The target was a BrnT family toxin from a Hyphomicrobiales bacterium.

Target sequence: MDPEFDWDVDKAASNLAKHGVSFEVVPNLPWSEMDVRRDGRFDYGKERWRALDVSNRLLIVFTRRGGRYRIISVRRVHAKEVRQWERRS

Starting binder sequence: MSKLEKINRELALTMIDVLEKLGLEEKLEGYEQLLQNEDVAYVARILKVASAVVVEEAKKIAKKKGLEKEVEKDIKEIEKLRKKLIKQMKKESQ

Co-folded model of the target and the binder:
């Protein structure tokens, strides 16, 4: 079953202006193939998660709410960051 | 095309032009993607916030690069279109 997604419109707008990436791409990413890890940080008491989409070079930060992913940020990453991610497994 | 959709498009295209003039081509794709969204009200909500941020960043970057004259008219147009967007959003929420 595919996860459901939501986000704050103001954060989506800020992310677009800052990083040039629309949150609207997120539901269409290959989540079943993506590596998802705990970020170690918290957002309003909720644990943050990071996911890397290697094919599009996108890093997604989100929290979980009752089986839904609340998107906090999406940005492009460089090849160096992908290699660093892969080493930390 | 609705009046709100026309404003959305004009605002986003003017923002794209400013970003391109300032050499920030990596930021353009997200705006093109946004304009493909059929939820016109959602697009307007995004552009309301994003246009304010782009204006502030564009002024800073233009000053740093000595490009104020090249973008001044477009920045004023963004501010004008943003006000028009907000006004149209209020009409359609009533």
């Amino acid at each position: 079953m595919d996860p459901e997604f939501d986000w704050d419109v103001d954060k989506a707008a800020s992310n677009l202006a800052k990083h040039g990436v629309s949150f609207e791409v997120v539901p269409n990413l290959p989540w079943s193939e993506m590596d998802v890890r705990r970020d170690g940080r918290f957002d309003y008491g909720k644990e943050r998660w990071r996911a890397l989409d290697v094919s599009n070079r996108l890093l997604i930060v989100f929290t979980r709410r009752g089986g839904r992913y609340r998107i906090i940020s999406v940005r492009r990453v460089h090849a160096k960051e992908v290699r660093q991610w892969e080493r930390r497994s | 095309m609705s009046k709100l959709e026309k404003i959305n498009r004009e605002l986003a295209l003017t923002m794209i032009d400013v970003l391109e003039k300032l050499g920030l081509e990596e930021k353009l794709e997200g705006y093109e993607q946004l304009l493909q969204n059929e939820d016109v009200a959602y697009v307007a909500r995004i552009l309301k916030v994003a246009s304010a941020v782009v204006v502030e960043e564009a002024k800073k970057i233009a000053k740093k690069k000595g490009l104020e004259k090249e973008v001044e008219k477009d920045i004023k147009e963004i501010e004008k279109l943003r006000k028009k967007l907000i006004k149209q959003m209020k009409k359609e929420s009533q």

Every statement about binding here rests on a prediction, and structures and outcomes alike were computed, not measured.

The starting binder served as the template, and the first design put alanine in place of its Glu29 and histidine in place of its Tyr31. In the binder's second helix, Glu29 had formed a salt bridge with target Arg76, and Tyr31 had lain against target Leu16. The predicted effect on binding was strongly negative. His31 still met Leu16, but alanine could not pair with Arg76, a plausible source of the loss.

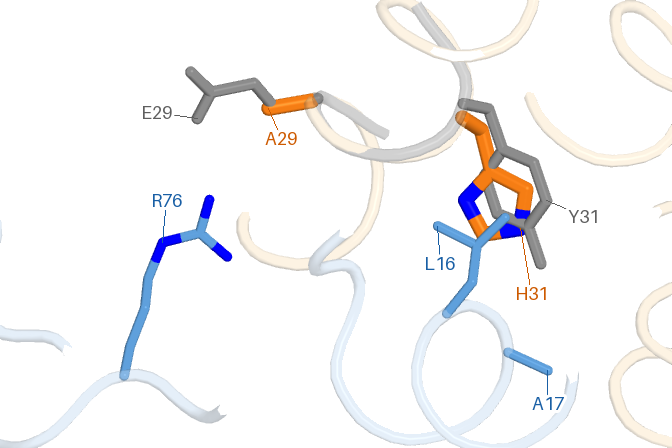
Histidine in place of Tyr31 and alanine in place of Glu29, near target Leu16, Ala17 and Arg76, with old side chains gray, new ones orange and target residues blue. Dashes in these pictures mark polar contacts in a single prediction; some don't hold up in repeat predictions, and the text doesn't count them.

The next design had aspartate in place of Glu29, the partner of target Arg76, and lysine in place of Glu57, a third-helix residue that grazed target Ala17. Predicted binding was down. Asp29 kept the salt bridge and Lys57 donated a hydrogen bond to the backbone of target Lys18, so the contacts did not explain the decline.

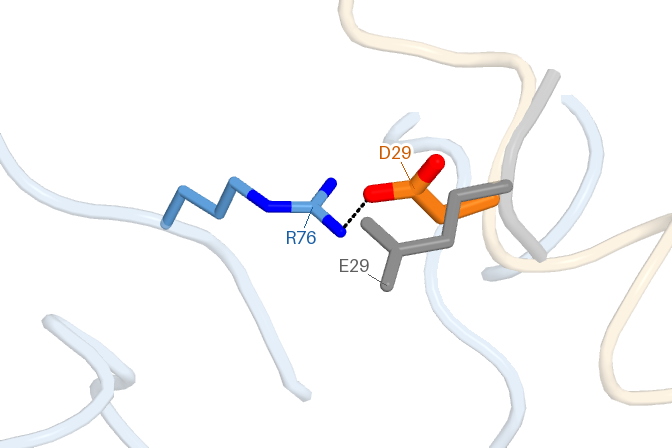
Aspartate in place of Glu29, with target Arg76.

Histidine in place of Glu26 came with glutamine in place of Ala50. Glu26 had made a backbone hydrogen bond with target Arg76, while Ala50, in the third helix, had rested on target Ala13. These substitutions greatly reduced predicted affinity, and no reliable complex emerged. Two alanines in contact suggest closely spaced helices, with little room for glutamine.

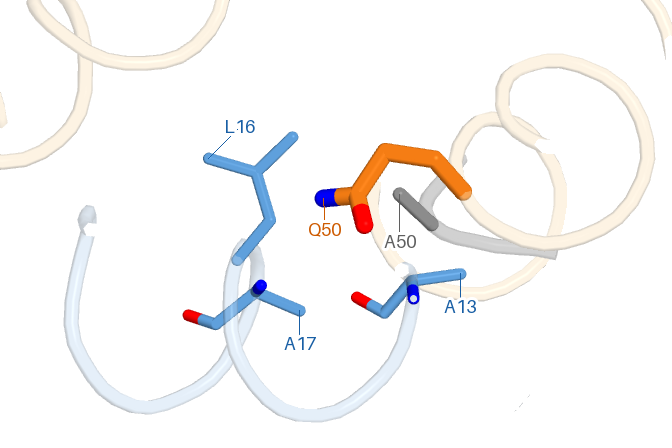
Glutamine in place of Ala50, with target Ala13, Leu16 and Ala17.

Aspartate in place of Glu29, opposite target Arg76, returned alongside leucine in place of Glu38, a loop residue without a consistent target contact. Modelled binding dropped. The salt bridge survived, and Leu38 found no partner. Both aspartate designs had thus lost ground, suggesting that glutamate's extra methylene helped, although neither isolated the substitution.

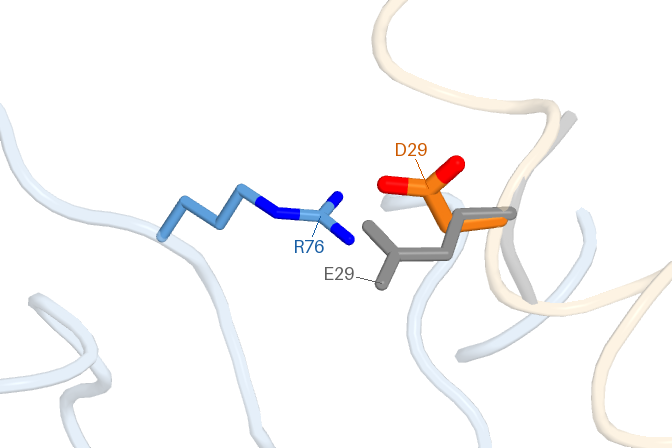
Aspartate in place of Glu29, opposite target Arg76.

Another design carried proline in place of Gly30, methionine in place of Tyr31, histidine in place of Leu34 and arginine in place of Ala50. Gly30 had hydrogen-bonded, backbone to backbone, with target Gly20. Tyr31 had met target Leu16, Leu34 had brushed target Leu16 and Glu24, and Ala50 had rested on target Ala13. This binder was predicted to bind far less strongly, and its placement was uncertain. Proline lacks an amide hydrogen and distorts helices, while arginine may have crowded Ala13.

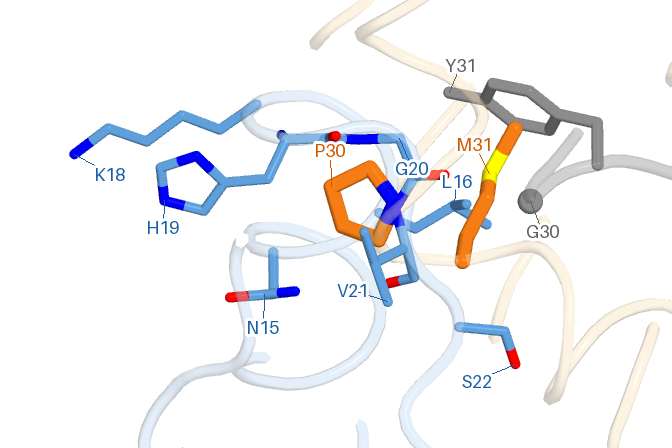
Proline in place of Gly30 and methionine in place of Tyr31, laid onto the template's pose beside target Asn15, Leu16 and Lys18 through Ser22.

Glutamine in place of Glu29, phenylalanine in place of Tyr31, methionine in place of Tyr42 and arginine in place of Glu57 came next. Glu29, Tyr31 and Glu57 had faced target Arg76, Leu16 and Ala17, respectively. Tyr42, in the third helix, had hydrogen-bonded to target Trp7 and leaned on target Val9 and Glu24. Together, the substitutions sharply reduced predicted binding, leaving no dependable pose. Removing both the charge at 29 and the hydroxyl at 42 may have cost important polar anchors.

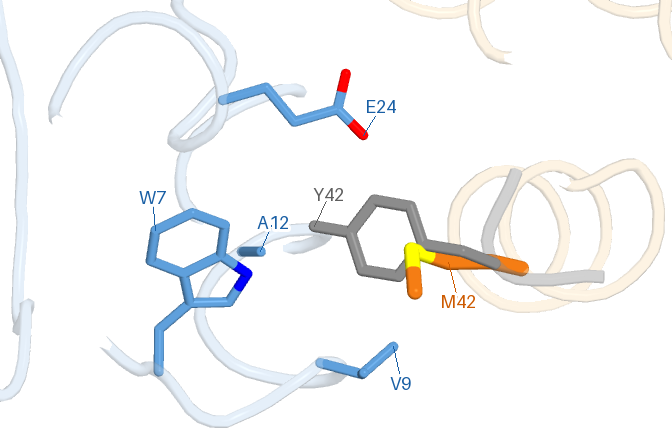
Methionine in place of Tyr42, with target Trp7, Val9, Ala12 and Glu24.

Arginine in place of Glu26 and tyrosine in place of Glu29 replaced two residues that had engaged target Arg76. The computed effect on binding was negative. Arg26 only skimmed target Gly20 and Arg76, and Tyr29 held no lasting contact. A positive charge and an uncharged ring were probably poor company for the target's arginine.

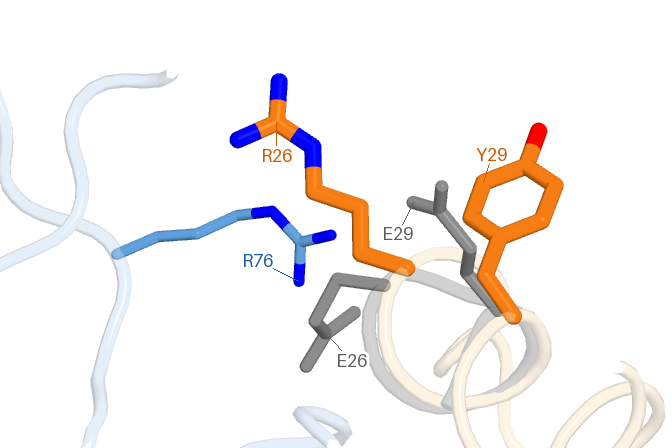
Arginine in place of Glu26 and tyrosine in place of Glu29, with target Arg76.

Isoleucine in place of Gln33 was paired with phenylalanine in place of Val54. Gln33, in the second helix, had lightly touched target Ser22, Glu24 and Val25, and Val54, in the third, had grazed target Ala17. Predicted binding was up, and this design became the template, carrying both substitutions forward. Ile33 settled against Ser22 and Val25, while Phe54 remained marginal. The branched hydrocarbon probably suited this patch better than an amide, though its contribution was not isolated. Elsewhere, binder Lys27, Val49 and Val53 gained contact with target His19, Asp10 and Lys18, respectively, while binder Tyr42 lost its packing against Glu24.

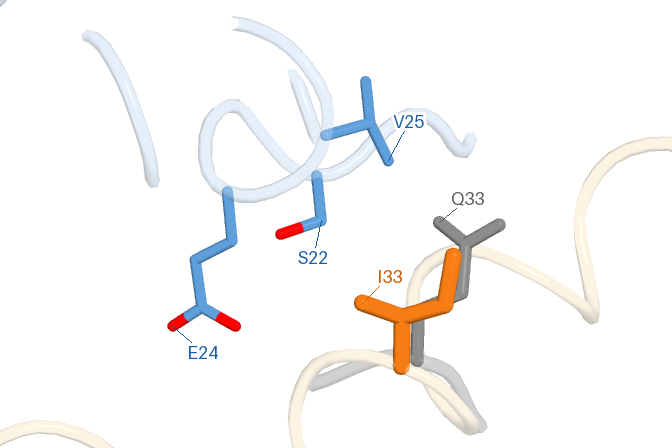
Isoleucine in place of Gln33, with target Ser22, Glu24 and Val25.

The following design had phenylalanine in place of Tyr31 and glutamate in place of Lys87. In the new template, Tyr31 both lay against target Leu16 and hydrogen-bonded to its backbone, whereas Lys87, in the fourth helix, had no regular target contact. The substitutions reduced predicted affinity. Phe31 kept the packing, and Glu87 remained unengaged. Losing the hydrogen bond with nothing gained in exchange may have been the cost.

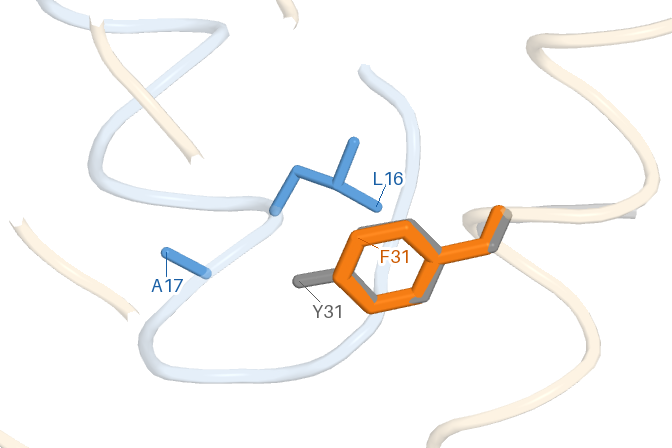
Phenylalanine in place of Tyr31, with target Leu16 and Ala17.

Methionine in place of Asn37 accompanied glycine in place of Ala50. From a binder loop, Asn37 had touched and hydrogen-bonded to target Glu24, while Ala50 had sat on target Ala13. Modelled binding fell. Met37 kept only the packing, although binder Tyr42 gained a hydrogen bond to Glu24, and Gly50 scarcely reached target Ala13 and Ala17. Loss of either the amide or the snug methyl group could have been responsible.

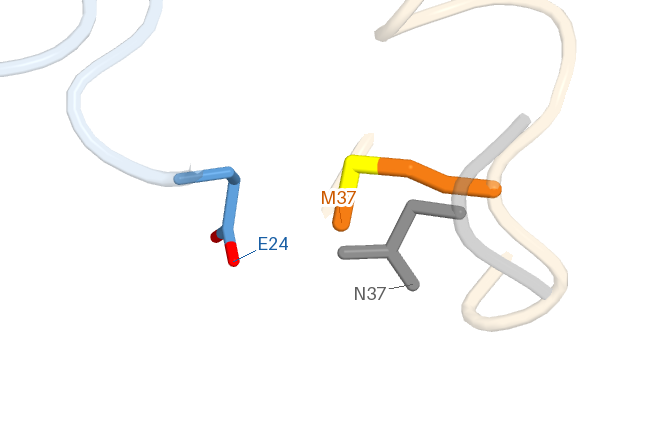
Methionine in place of Asn37, with target Glu24.

Next came alanine in place of Leu34, which had brushed target Leu16 and Glu24, and phenylalanine in place of Glu57, which in this template leaned on target Lys18. The binder was expected to bind less strongly. Ala34 stayed peripheral, Phe57 merely grazed target Ala17, and binder Lys27 lost contact with target His19. Looser packing around Lys18 and His19 was a possible cause.

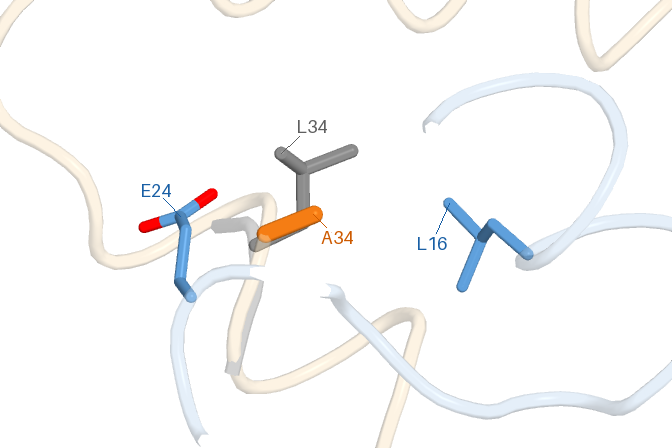
Alanine in place of Leu34, with target Leu16 and Glu24.

One design combined arginine in place of Lys27, tryptophan in place of Tyr31, asparagine in place of Glu38 and alanine in place of Ser93. Lys27, in the second helix, had hydrogen-bonded to the backbone of target Lys18 and lain across target His19 and Gly20. Tyr31 had packed against and hydrogen-bonded to target Leu16, while Glu38 and Ser93 had no persistent target contacts. The combination boosted predicted binding, and all four substitutions passed into the template. Arg27 preserved the lysine's contacts. Trp31 gave up the hydrogen bond but covered both Leu16 and target Ala17, and binder Leu34 closed onto Leu16. Broader nonpolar coverage may have repaid the lost bond, though no substitution was tested alone.

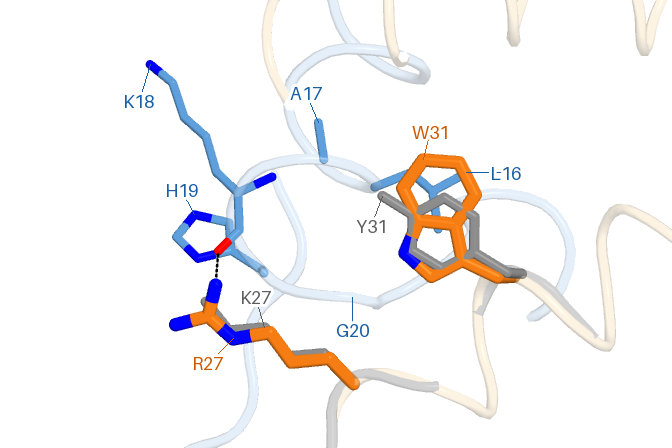
Arginine in place of Lys27 and tryptophan in place of Tyr31, with target Leu16, Ala17, Lys18, His19 and Gly20.

That template received phenylalanine in place of Arg27, alanine in place of Gly30, isoleucine in place of Val49 and lysine in place of Val53. Arg27 and Gly30 had hydrogen-bonded to the backbone of target Lys18 and Gly20. On the third helix, Val49 had met target Asp10 and Ala13, and Val53 target Ala17 and Lys18. The predicted effect was strongly negative, with no trustworthy bound arrangement. Phenylalanine could not supply arginine's hydrogen bond, and even a methyl group at 30 may have obstructed the close backbone approach.

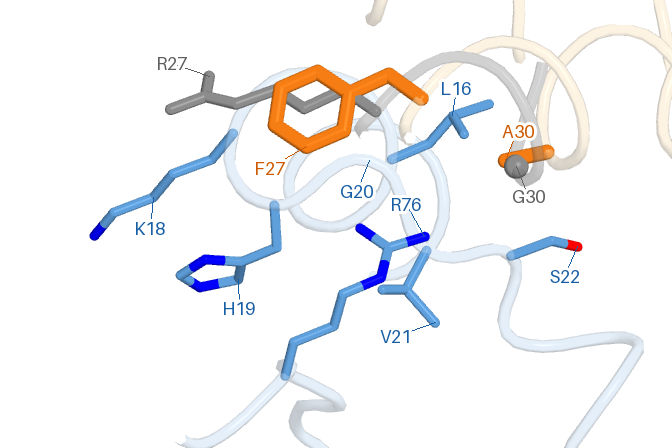
Phenylalanine in place of Arg27 and alanine in place of Gly30, with target Leu16, Lys18 through Ser22, and Arg76.

Lysine in place of both Arg27 and Glu29 came with valine in place of Ala50 and tyrosine in place of Val53. The original residues had engaged target Lys18 through Gly20, Arg76, Ala13, and Ala17 with Lys18, respectively. Predicted binding was far down, and the binder could not be placed reliably. Lysine had served at 27 before, so likelier causes were charge repulsion at Arg76 and added bulk against the target's alanines.

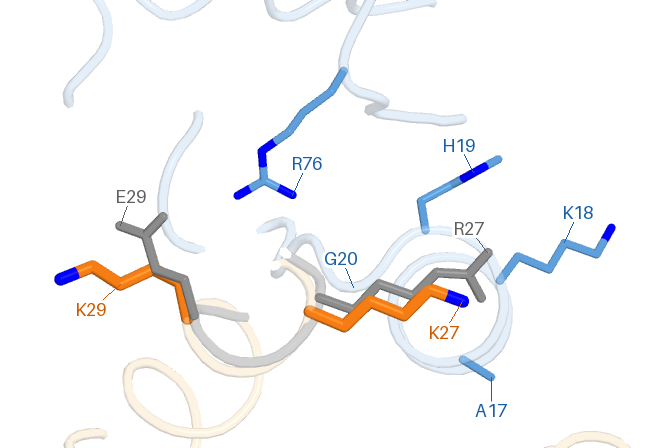
Lysine in place of Arg27 and of Glu29, with target Ala17 through Gly20 and Arg76.

Phenylalanine in place of Arg27 recurred, with asparagine in place of both Arg45 and Ile46 and arginine in place of Glu57. Arg27 had hydrogen-bonded to target Lys18, against which Glu57 also leaned. In the third helix, Arg45 had touched target Val9, and Ile46 had covered target Val9, Ala12 and Ala13. The substitutions greatly reduced computed affinity. Phe27 lay along target Lys18 through Gly20 without the hydrogen bond, and Arg57 still met Lys18. Asn45 hardly reached Val9, and Asn46 retained only Ala13. Binder Glu29 and Gly30 also lost their bonds to target Arg76 and Gly20, suggesting that both helices were less well seated.

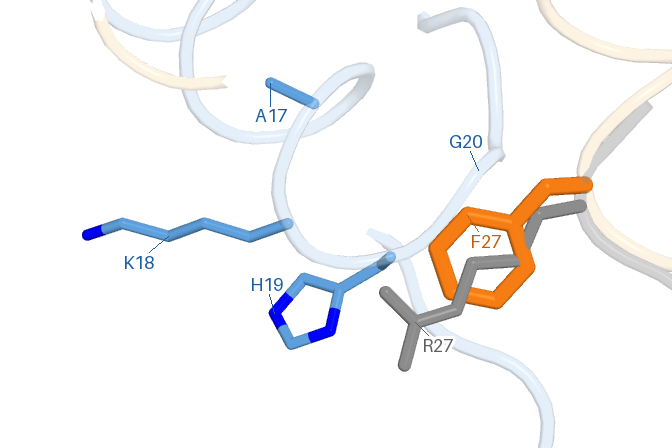
Phenylalanine in place of Arg27, with target Ala17, Lys18, His19 and Gly20.

Leucine in place of Glu26, by now only grazing target Arg76, was tried with glycine in place of Ile33, which rested on target Ser22. Modelled binding dropped steeply, and no convincing pose was found. Glycine probably removed useful packing and may have loosened the second helix.

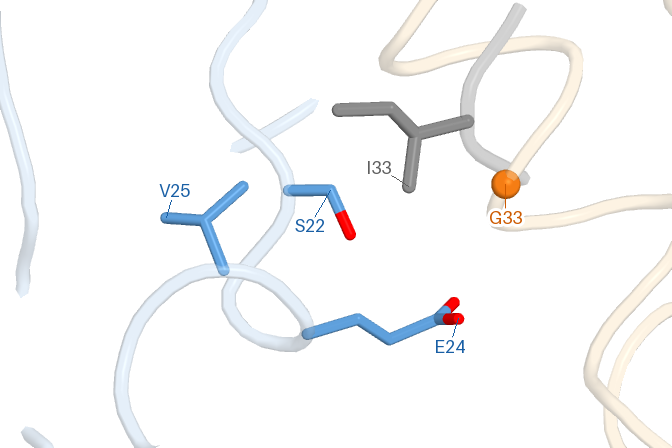
Glycine in place of Ile33, laid onto the template's pose beside target Ser22, Glu24 and Val25.

A further design had threonine in place of Ile33, alanine in place of Ile46, arginine in place of Val49 and aspartate in place of Glu57. Ile33 had met target Ser22, Ile46 target Val9, Ala12 and Ala13, Val49 target Asp10 and Ala13, and Glu57 target Lys18. This binder was predicted to bind much less strongly. Thr33 and Arg49 kept those contacts, and Arg49 added a hydrogen bond to target Ser14. However, Ala46 scarcely touched Val9 and Ala13, and Asp57 slipped away from Lys18. As with asparagine at 46, lost nonpolar packing was a likely contributor.

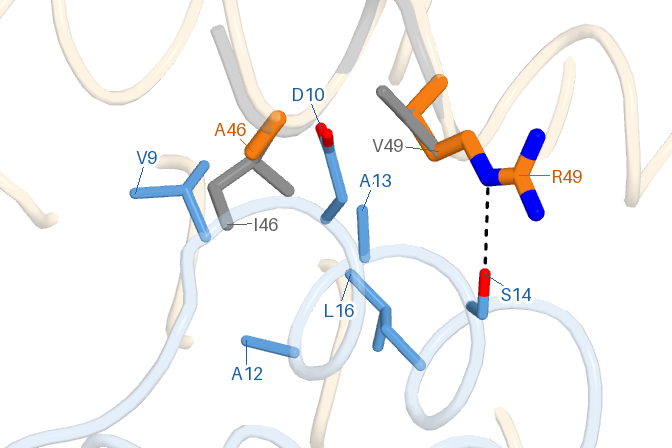
Arginine in place of Val49 and alanine in place of Ile46, with target Val9, Asp10, Ala12, Ala13, Ser14 and Leu16.

The best design overall was therefore the template bearing Arg27, Trp31, Ile33, Asn38, Phe54 and Ala93. Its interface was modelled with confidence, and it was predicted to bind better than the starting binder.

Final binder sequence: MSKLEKINRELALTMIDVLEKLGLEERLEGWEILLQNNDVAYVARILKVASAVFVEEAKKIAKKKGLEKEVEKDIKEIEKLRKKLIKQMKKEAQ

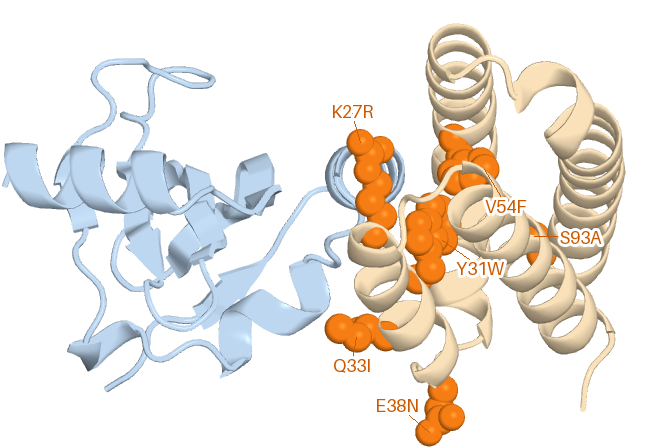
The final complex, with the target pale blue, the binder pale orange and side chains that differ from the start as orange spheres.

The predictions favored a binder whose second and third helices fitted closely against the target helix running from Val9 to His19. Nonpolar binder residues carried much of this fit: tryptophan at 31 and leucine at 34 over target Leu16, isoleucine at 33 against target Ser22, and isoleucine at 46 across target Val9, Ala12 and Ala13. Compact side chains suited the rest of that face, with valine at 49 and 53 and alanine at 50 opposite target Ala13 and Ala17.

Around this packing, the favored polar contacts were arginine or lysine at 27 for the backbone of target Lys18, glutamate at 29 for target Arg76, glycine at 30 for target Gly20, asparagine at 37 for target Glu24 and tyrosine at 42 for target Trp7. The predictions disfavored shortening, neutralizing or reversing the acid at 29, replacing Gly30, changing the size of Ala50, and trimming Ile33 or Ile46. Because substitutions always came in groups, each of these preferences remained an inference.